# Shaping a minibinder against a Dyadobacter carboxymuconolactone decarboxylase-like protein

The surface this binder covers is mostly helical. It combines a hydrophobic patch of phenylalanine, methionine and tryptophan with many charged side chains, especially lysines and arginines, and includes loops near both ends of the chain. It belongs to a carboxymuconolactone decarboxylase-like domain-containing protein from Dyadobacter.

Target sequence, possibly one domain of the protein: MSHRKPTSELTPQAFAAVREIEKYVASTGLDKMHYKLIKIRASQINGCGFCLDMHARQARELGMSEQHIYMLSAWREANIYTEEEKSILALTEQVTLIHRGGVTDAVYNHAVELLGEEYTKAVVMGVVAISAWNRIMITDQVAVNAPAAHAVERHV

The binder has 63 residues and forms two helices joined by a loop.

Starting design: RSEELRRAANRALAEAMDALNDFYDNGGRSPDGIIDEAAERRVRRRIDRLLERSAALRREAEQ

The two are predicted to dock like this:
């Protein structure tokens, strides 16, 4: 287990600041299934195991199929995502990997065409929120917890 | 002993994060995107208590 004090303990106002970003995203009407796609994909790219585990589980509880979840790392090759979902995922990747040239006109304008400008900005803010959590959780070395009692266990 | 306390602290932190994301992602929004403020106050208090419990368990692990 990590010996680093969690950000929530040392700087609770920093935690509260990210919570306010979440509150803003909630106010935009961003679809909850879209937001799970955003959070899972960004967490994969940033390598945040804690966030990836939590959001994949929550997506399943919301009714997202296992296939929809495990194909996310290869979404460009999959024919199971709608055009709207693909535009969201393309934007999510570019905003997450902002250092690789920013967000291209092709990706941004396609998202605006499908989603409208306000919803496109809501997606961007969703990526901002999860990226902040990813950075905090990775830096704090927050461990992935073991599965609950439904896991395969043998009792002798 | 110290490892058990750190695992318990991690579980409390994880529970706090789960409650936070569950509320803001789906359970606290009205159809027009307006947050139910009473429900938000309740979840924030739960989050704060879980984070405080996590911190207390970590302090105990350090002796």

All structures and binding changes described here are computational predictions rather than experimental observations. Each round applies one or two substitutions to the baseline, the best design so far. Substitutions always refer to the binder.

## Round 1

What does p.Arg11Trp + p.Glu40Lys do to the starting design?

Result: Predicted binding is greatly reduced, and the baseline stays.

Binder Arg11, on the first helix, only grazes target Asn145, while binder Glu40, on the second, forms a salt bridge with target Lys23. The variant cannot be placed reliably, so its contacts are unknown. A lysine facing Lys23 plausibly turns attraction into repulsion, though the tryptophan may also contribute.

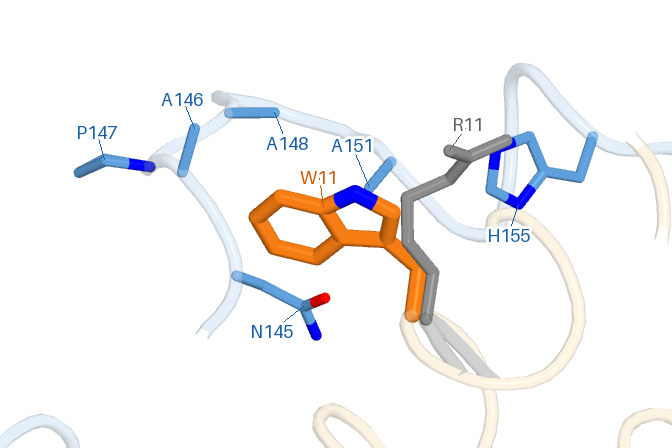
The p.Arg11Trp substitution, with the old side chain in gray, the new in orange, and target residues including Asn145, Pro147 and His155 in blue. Dashes in these pictures mark polar contacts in a single prediction; the discussion ignores those that don't recur across predictions.

## Round 2

How does p.Asn10Tyr fare on the first helix?

Result: The variant is predicted to bind worse and is set aside.

Binder Asn10 hydrogen-bonds to target Asn145 and the backbone of Ala143. Tyrosine gives up those bonds and rests against target Phe50, Val142 and Val144. A short amide seems to suit this target loop better than a large ring.

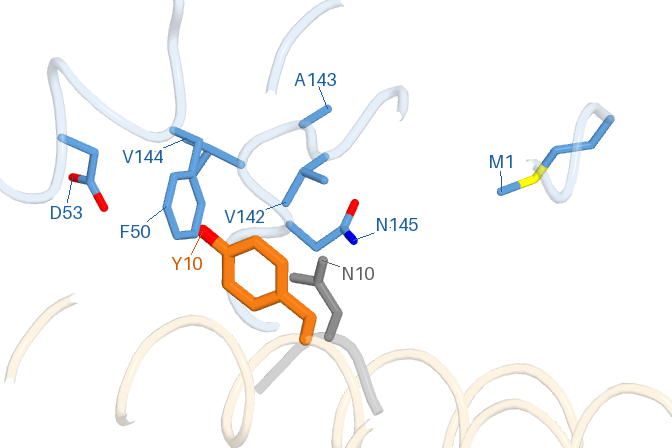
The p.Asn10Tyr substitution beside target Phe50, Val142, Ala143, Val144 and Asn145.

## Round 3

What follows from exchanging one hydrophobic side chain for another with p.Leu51Met?

Result: Predicted affinity is lower, so leucine stays.

On the binder's second helix, both side chains touch target Ser8 and Phe15. Elsewhere, binder Asp18 loses a backbone hydrogen bond to target Gln58, while binder Glu62 gains a salt bridge with target Lys5. These mixed changes offer no clear explanation.

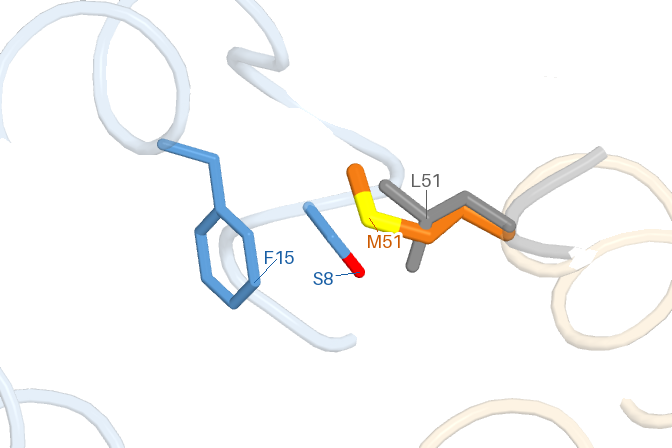
The p.Leu51Met substitution with target Ser8 and Phe15.

## Round 4

How does the target respond to p.Asn21His?

Result: Predicted binding is improved, and this design becomes the baseline.

Binder Asn21, on the first helix, hydrogen-bonds to target Lys39 and lies against Met54 and His55. Histidine preserves all of this and also reaches target Trp133. Its ring probably helps by adding packing surface while still offering a nitrogen for the hydrogen bond.

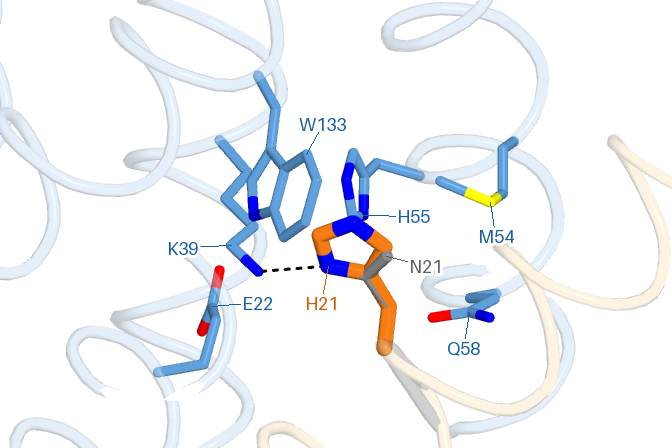
The p.Asn21His substitution among target Lys39, Met54, His55 and Trp133.

## Round 5

What happens when p.Asp18Gly + p.Leu20Val puts smaller residues on the first helix?

Result: The pair is predicted to impair binding and is not kept.

Glycine lacks the side chain that gives binder Asp18 a salt bridge with target Arg57 and a hydrogen bond to Gln58, leaving only the backbone bond. Valine still touches target Arg19 but, unlike leucine, misses Trp133. Either loss could matter, as could the lower helix-forming tendency of both new residues.

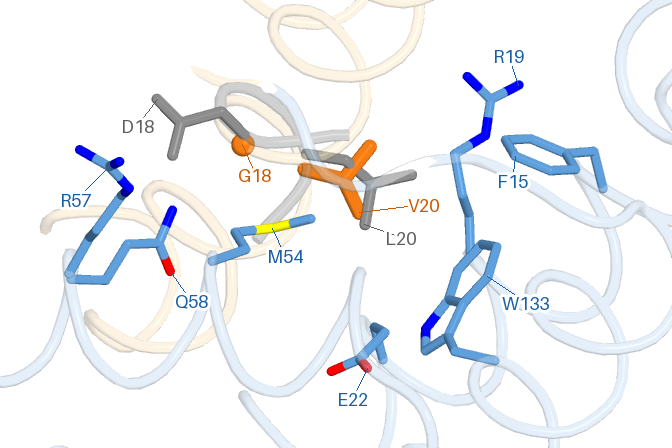
The p.Asp18Gly + p.Leu20Val substitutions near target Arg19, Arg57, Gln58 and Trp133.

## Round 6

And what of larger residues, with p.Ala14Met + p.Leu20Phe?

Result: This design is expected to be a weaker binder, so the baseline holds.

Binder Met14 keeps alanine's contact with target Phe50 and adds Asn145. Binder Phe20 keeps target Arg19 and Trp133 and adds Glu22. The contacts alone do not explain the decline; one or both side chains may be too bulky for the space.

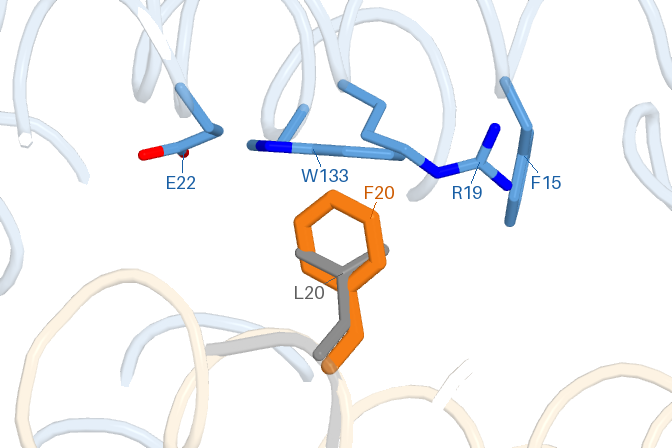
The p.Leu20Phe substitution with target Phe15, Arg19, Glu22 and Trp133.

## Round 7

What is the effect of p.Arg6Trp + p.Arg58Asp, near the binder's ends?

Result: Predicted binding is essentially unchanged, and neither substitution is adopted.

Binder position 6 shifts from target Met1 to His3. Binder Arg58 hydrogen-bonds to the backbone of target Ser2 and Arg4, whereas aspartate bonds to His3 and pairs with Lys5, close to the target's like-charged Glu9. The target's N-terminal segment appears to accept different partners, with gains and losses perhaps cancelling.

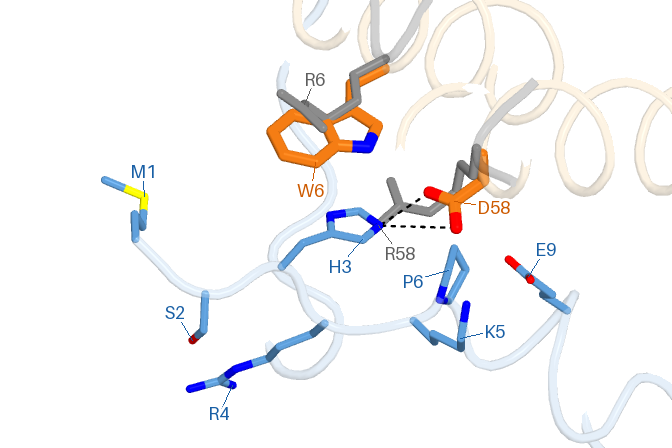
The p.Arg6Trp + p.Arg58Asp substitutions alongside target Met1, Ser2, His3, Arg4, Lys5 and Glu9.

## Round 8

Does removing a charge with p.Asp18Asn make a difference?

Result: Predicted affinity is about the same, and aspartate remains.

Binder Asn18 keeps the side-chain and backbone hydrogen bonds to target Gln58 but loses the salt bridge with Arg57. That bridge therefore seems to add little, and its loss is unlikely to explain round 5 alone.

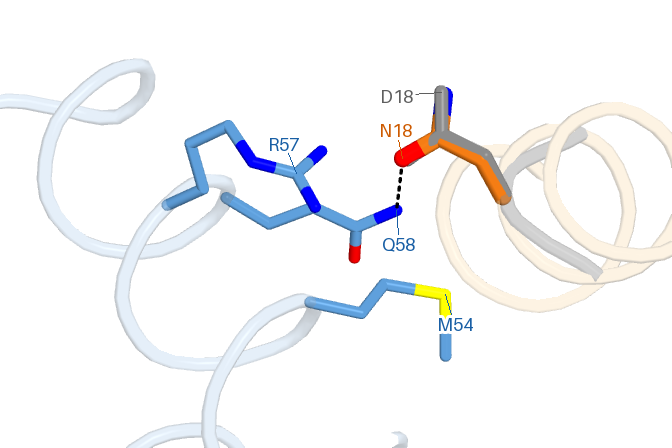
The p.Asp18Asn substitution beside target Met54, Arg57 and Gln58.

## Round 9

Where the first helix meets the loop, what does p.Asn26Ile + p.Arg29His do?

Result: The variant is predicted to bind about as well as the baseline, which stays.

At binder position 26, isoleucine trades a hydrogen bond to target Gln58 for packing against Lys36 and Gln58, and keeps Leu62. Binder His29 still touches target Ala26 but loses arginine's hydrogen bonds to the backbone of target Ala26 and Leu30. The substitutions could each be neutral, or could offset one another.

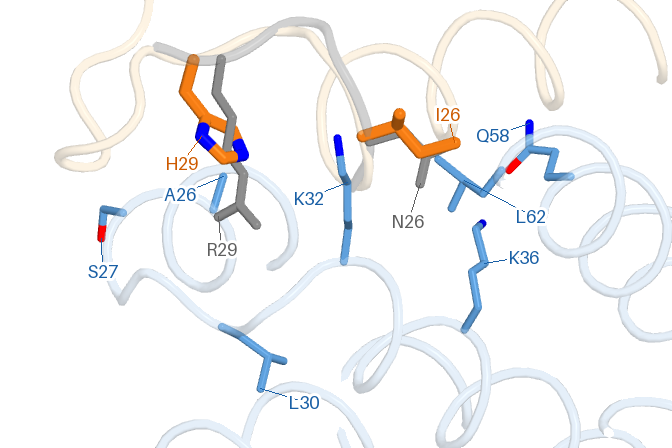
The p.Asn26Ile + p.Arg29His substitutions with target Ala26, Leu30, Lys36, Gln58 and Leu62.

## Round 10

How do the aromatic rings of p.Leu13Phe + p.Asp22Trp affect the design?

Result: It is expected to be a stronger binder, and both substitutions join the baseline.

Binder Leu13 touches target Pro6 and Val142; phenylalanine leaves Pro6 and reaches the hydrophobic Phe15, Phe50 and Met137. Binder Asp22 hardly meets target Gln58, whereas tryptophan spreads over Gln58, Glu61, Leu62 and Arg154. Binder Asp18 also gains a salt bridge with target Arg154. Both rings plausibly bury more surface, but their contributions cannot be separated.

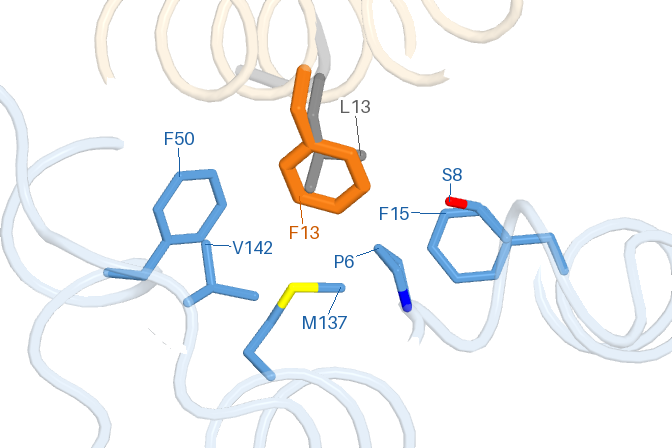
The p.Leu13Phe substitution among target Pro6, Phe15, Phe50, Met137 and Val142.

## Round 11

What comes of p.Arg6Thr + p.His21Glu?

Result: Predicted affinity is much lower, and the pair is discarded.

Binder Thr6 touches target Met1, as arginine does. Binder Glu21 forms a salt bridge with target Lys39 and a hydrogen bond to Trp133, but gives up histidine's packing against that tryptophan and sits near target Glu22. Binder Asn10 also loses its hydrogen bonds. Placing a charge between hydrophobic residues and another acid may be costly, though the threonine could share responsibility.

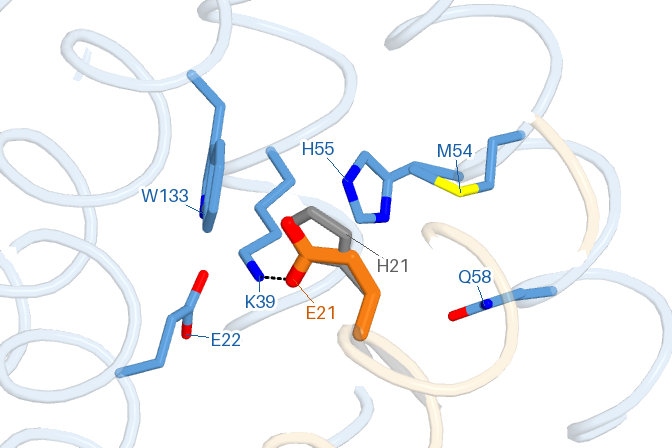
The p.His21Glu substitution near target Glu22, Lys39, Met54, His55 and Trp133.

## Round 12

How does the combination p.Asn26Ile + p.Ile35Thr perform?

Result: It is predicted to improve binding, and both substitutions are carried forward.

In the baseline, binder Asn26 touches only target Lys32; isoleucine adds Lys36 and Leu62. In the binder's loop, Thr35 makes no lasting contact, while neighbouring Ile34 takes over Ile35's contacts with target Lys23 and Ala26. Isoleucine at 26 may suit the leucine and the lysines' hydrocarbon stems, but it is never tested alone, and the loop adjustment may matter too.

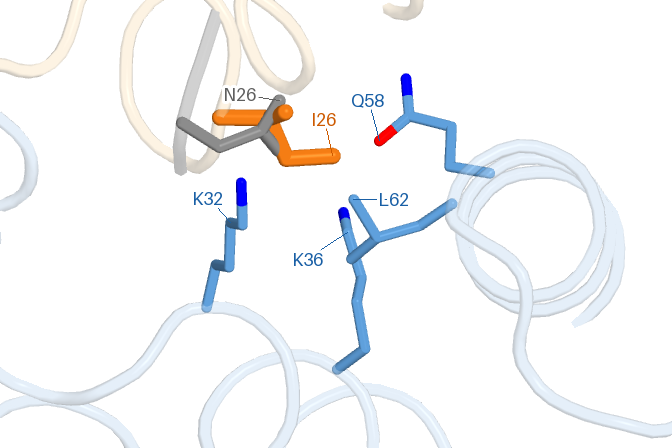
The p.Asn26Ile substitution with target Lys32, Lys36, Gln58 and Leu62.

## Round 13

What happens when p.Arg29Ala + p.Arg44Glu replaces two arginines?

Result: Predicted binding is reduced, so both arginines stay.

Binder Arg44, on the second helix, lies against target Arg19 despite their like charges. Glutamate forms no salt bridge there and scarcely reaches it. Binder Ala29 loses the hydrogen bond to the backbone of target Leu30, and binder Ile26 and Ile34 each lose some packing. These losses may outweigh any relief from repulsion.

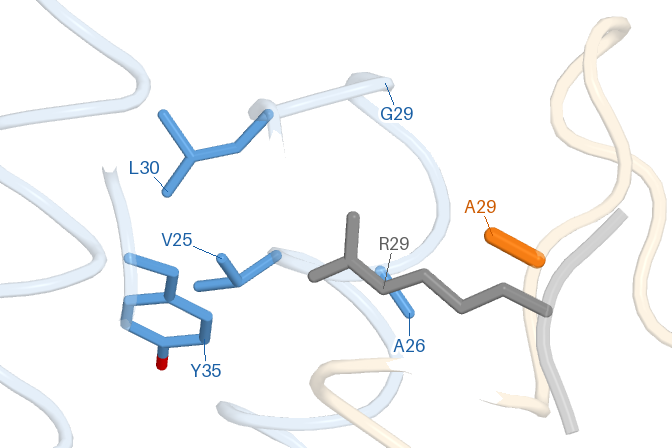
The p.Arg29Ala substitution beside target Ala26, Gly29, Leu30 and Tyr35.

## Round 14

What if methionine and an acidic residue trade places through p.Met17Glu + p.Asp18Met?

Result: The design is predicted to bind far worse and is dropped.

In the baseline, binder Met17 nestles among target Phe15, Phe50, Met54, Trp133 and Met137, while binder Asp18 bonds to target Gln58 and Arg154. No trustworthy bound arrangement emerges for the variant. Burying a charge in the hydrophobic patch is a likely cause, although the change at 18 cannot be excluded.

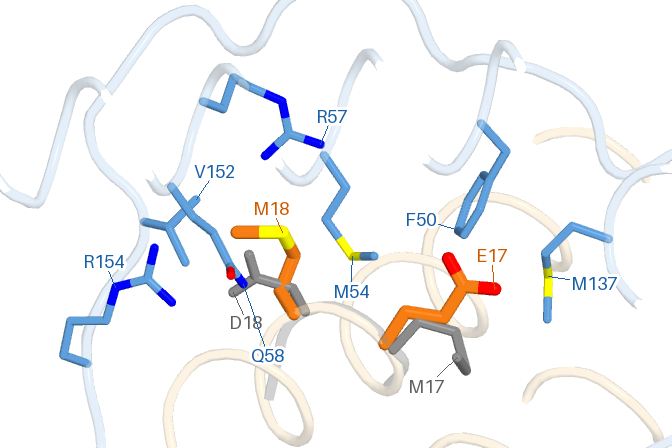
The p.Met17Glu + p.Asp18Met variant laid onto the earlier design's pose, with target Phe50, Met54, Gln58, Met137 and Arg154.

## Round 15

Does turning an acid into its amide with p.Glu40Gln matter?

Result: Predicted binding is sharply reduced, and glutamate stays.

Binder Gln40 loses the salt bridge with target Lys23 and has no consistent target contact. Binder Ile34 also leaves Lys23, and binder Met17 loses target Met137. This single substitution suggests that the negative charge anchors the second helix, which fits round 1. Compare round 8: salt bridges can differ greatly in predicted value.

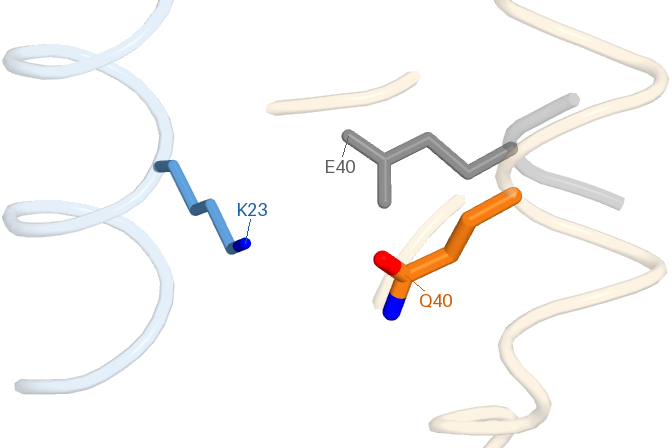
The p.Glu40Gln substitution with target Lys23.

## Round 16

How do hydrophobic replacements fare in p.Arg6Ile + p.Arg29Met?

Result: The variant is expected to be a much weaker binder, and the baseline stands.

Binder Ile6 loses touch with target Met1. Binder Met29 retains target Ala26 but loses the hydrogen bond to the Leu30 backbone, and binder Ile34 comes away from target Lys23 and Ala26. A loosened loop may contribute. However, those Met1 and Leu30 contacts also disappear in rounds 7 and 9, respectively, with little net effect, so the size of this decline is not fully explained.

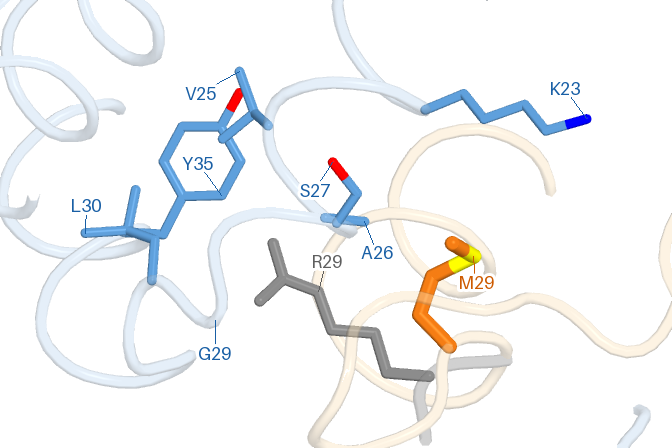
The p.Arg29Met substitution near target Lys23, Ala26, Leu30 and Tyr35.

## The resulting design

The best design is the one from round 12. It carries p.Leu13Phe + p.Asn21His + p.Asp22Trp + p.Asn26Ile + p.Ile35Thr and is predicted to bind far better than the start, through a confidently modelled interface.

Final sequence: RSEELRRAANRAFAEAMDALHWFYDIGGRSPDGITDEAAERRVRRRIDRLLERSAALRREAEQ

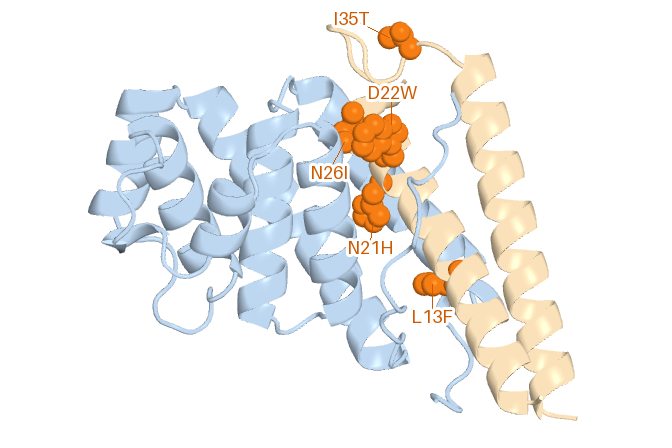
The whole final complex, with the target in pale blue, the binder in pale orange and the side chains that differ from the start as orange spheres.

## What this target wants from a binder

The predictions favor a first helix that fills the target's hydrophobic patch, with methionine at binder position 17 and a histidine at 21 that both hydrogen-bonds to target Lys39 and meets Trp133. Aromatic residues at binder positions 13 and 22 are favored as a pair, as are isoleucine at 26 and threonine at 35.

Around that core, they favor a negative charge at binder position 40, facing target Lys23, and a short amide at binder position 10, bonding to target Ala143 and Asn145. Binder position 18 accepts either aspartate or asparagine against target Gln58. Leucine is preferred to methionine at binder position 51, and keeping binder Ala14, Leu20 and Arg29 looks prudent, though the evidence for these three comes only from paired substitutions.

The predictions argue against neutralizing or reversing the charge at binder position 40 and against tyrosine at 10. Paired substitutions also caution against acids at 17 or 21 and glycine at 18. Added bulk is not favored everywhere: it appears to help where it extends packing while leaving the important polar contacts intact.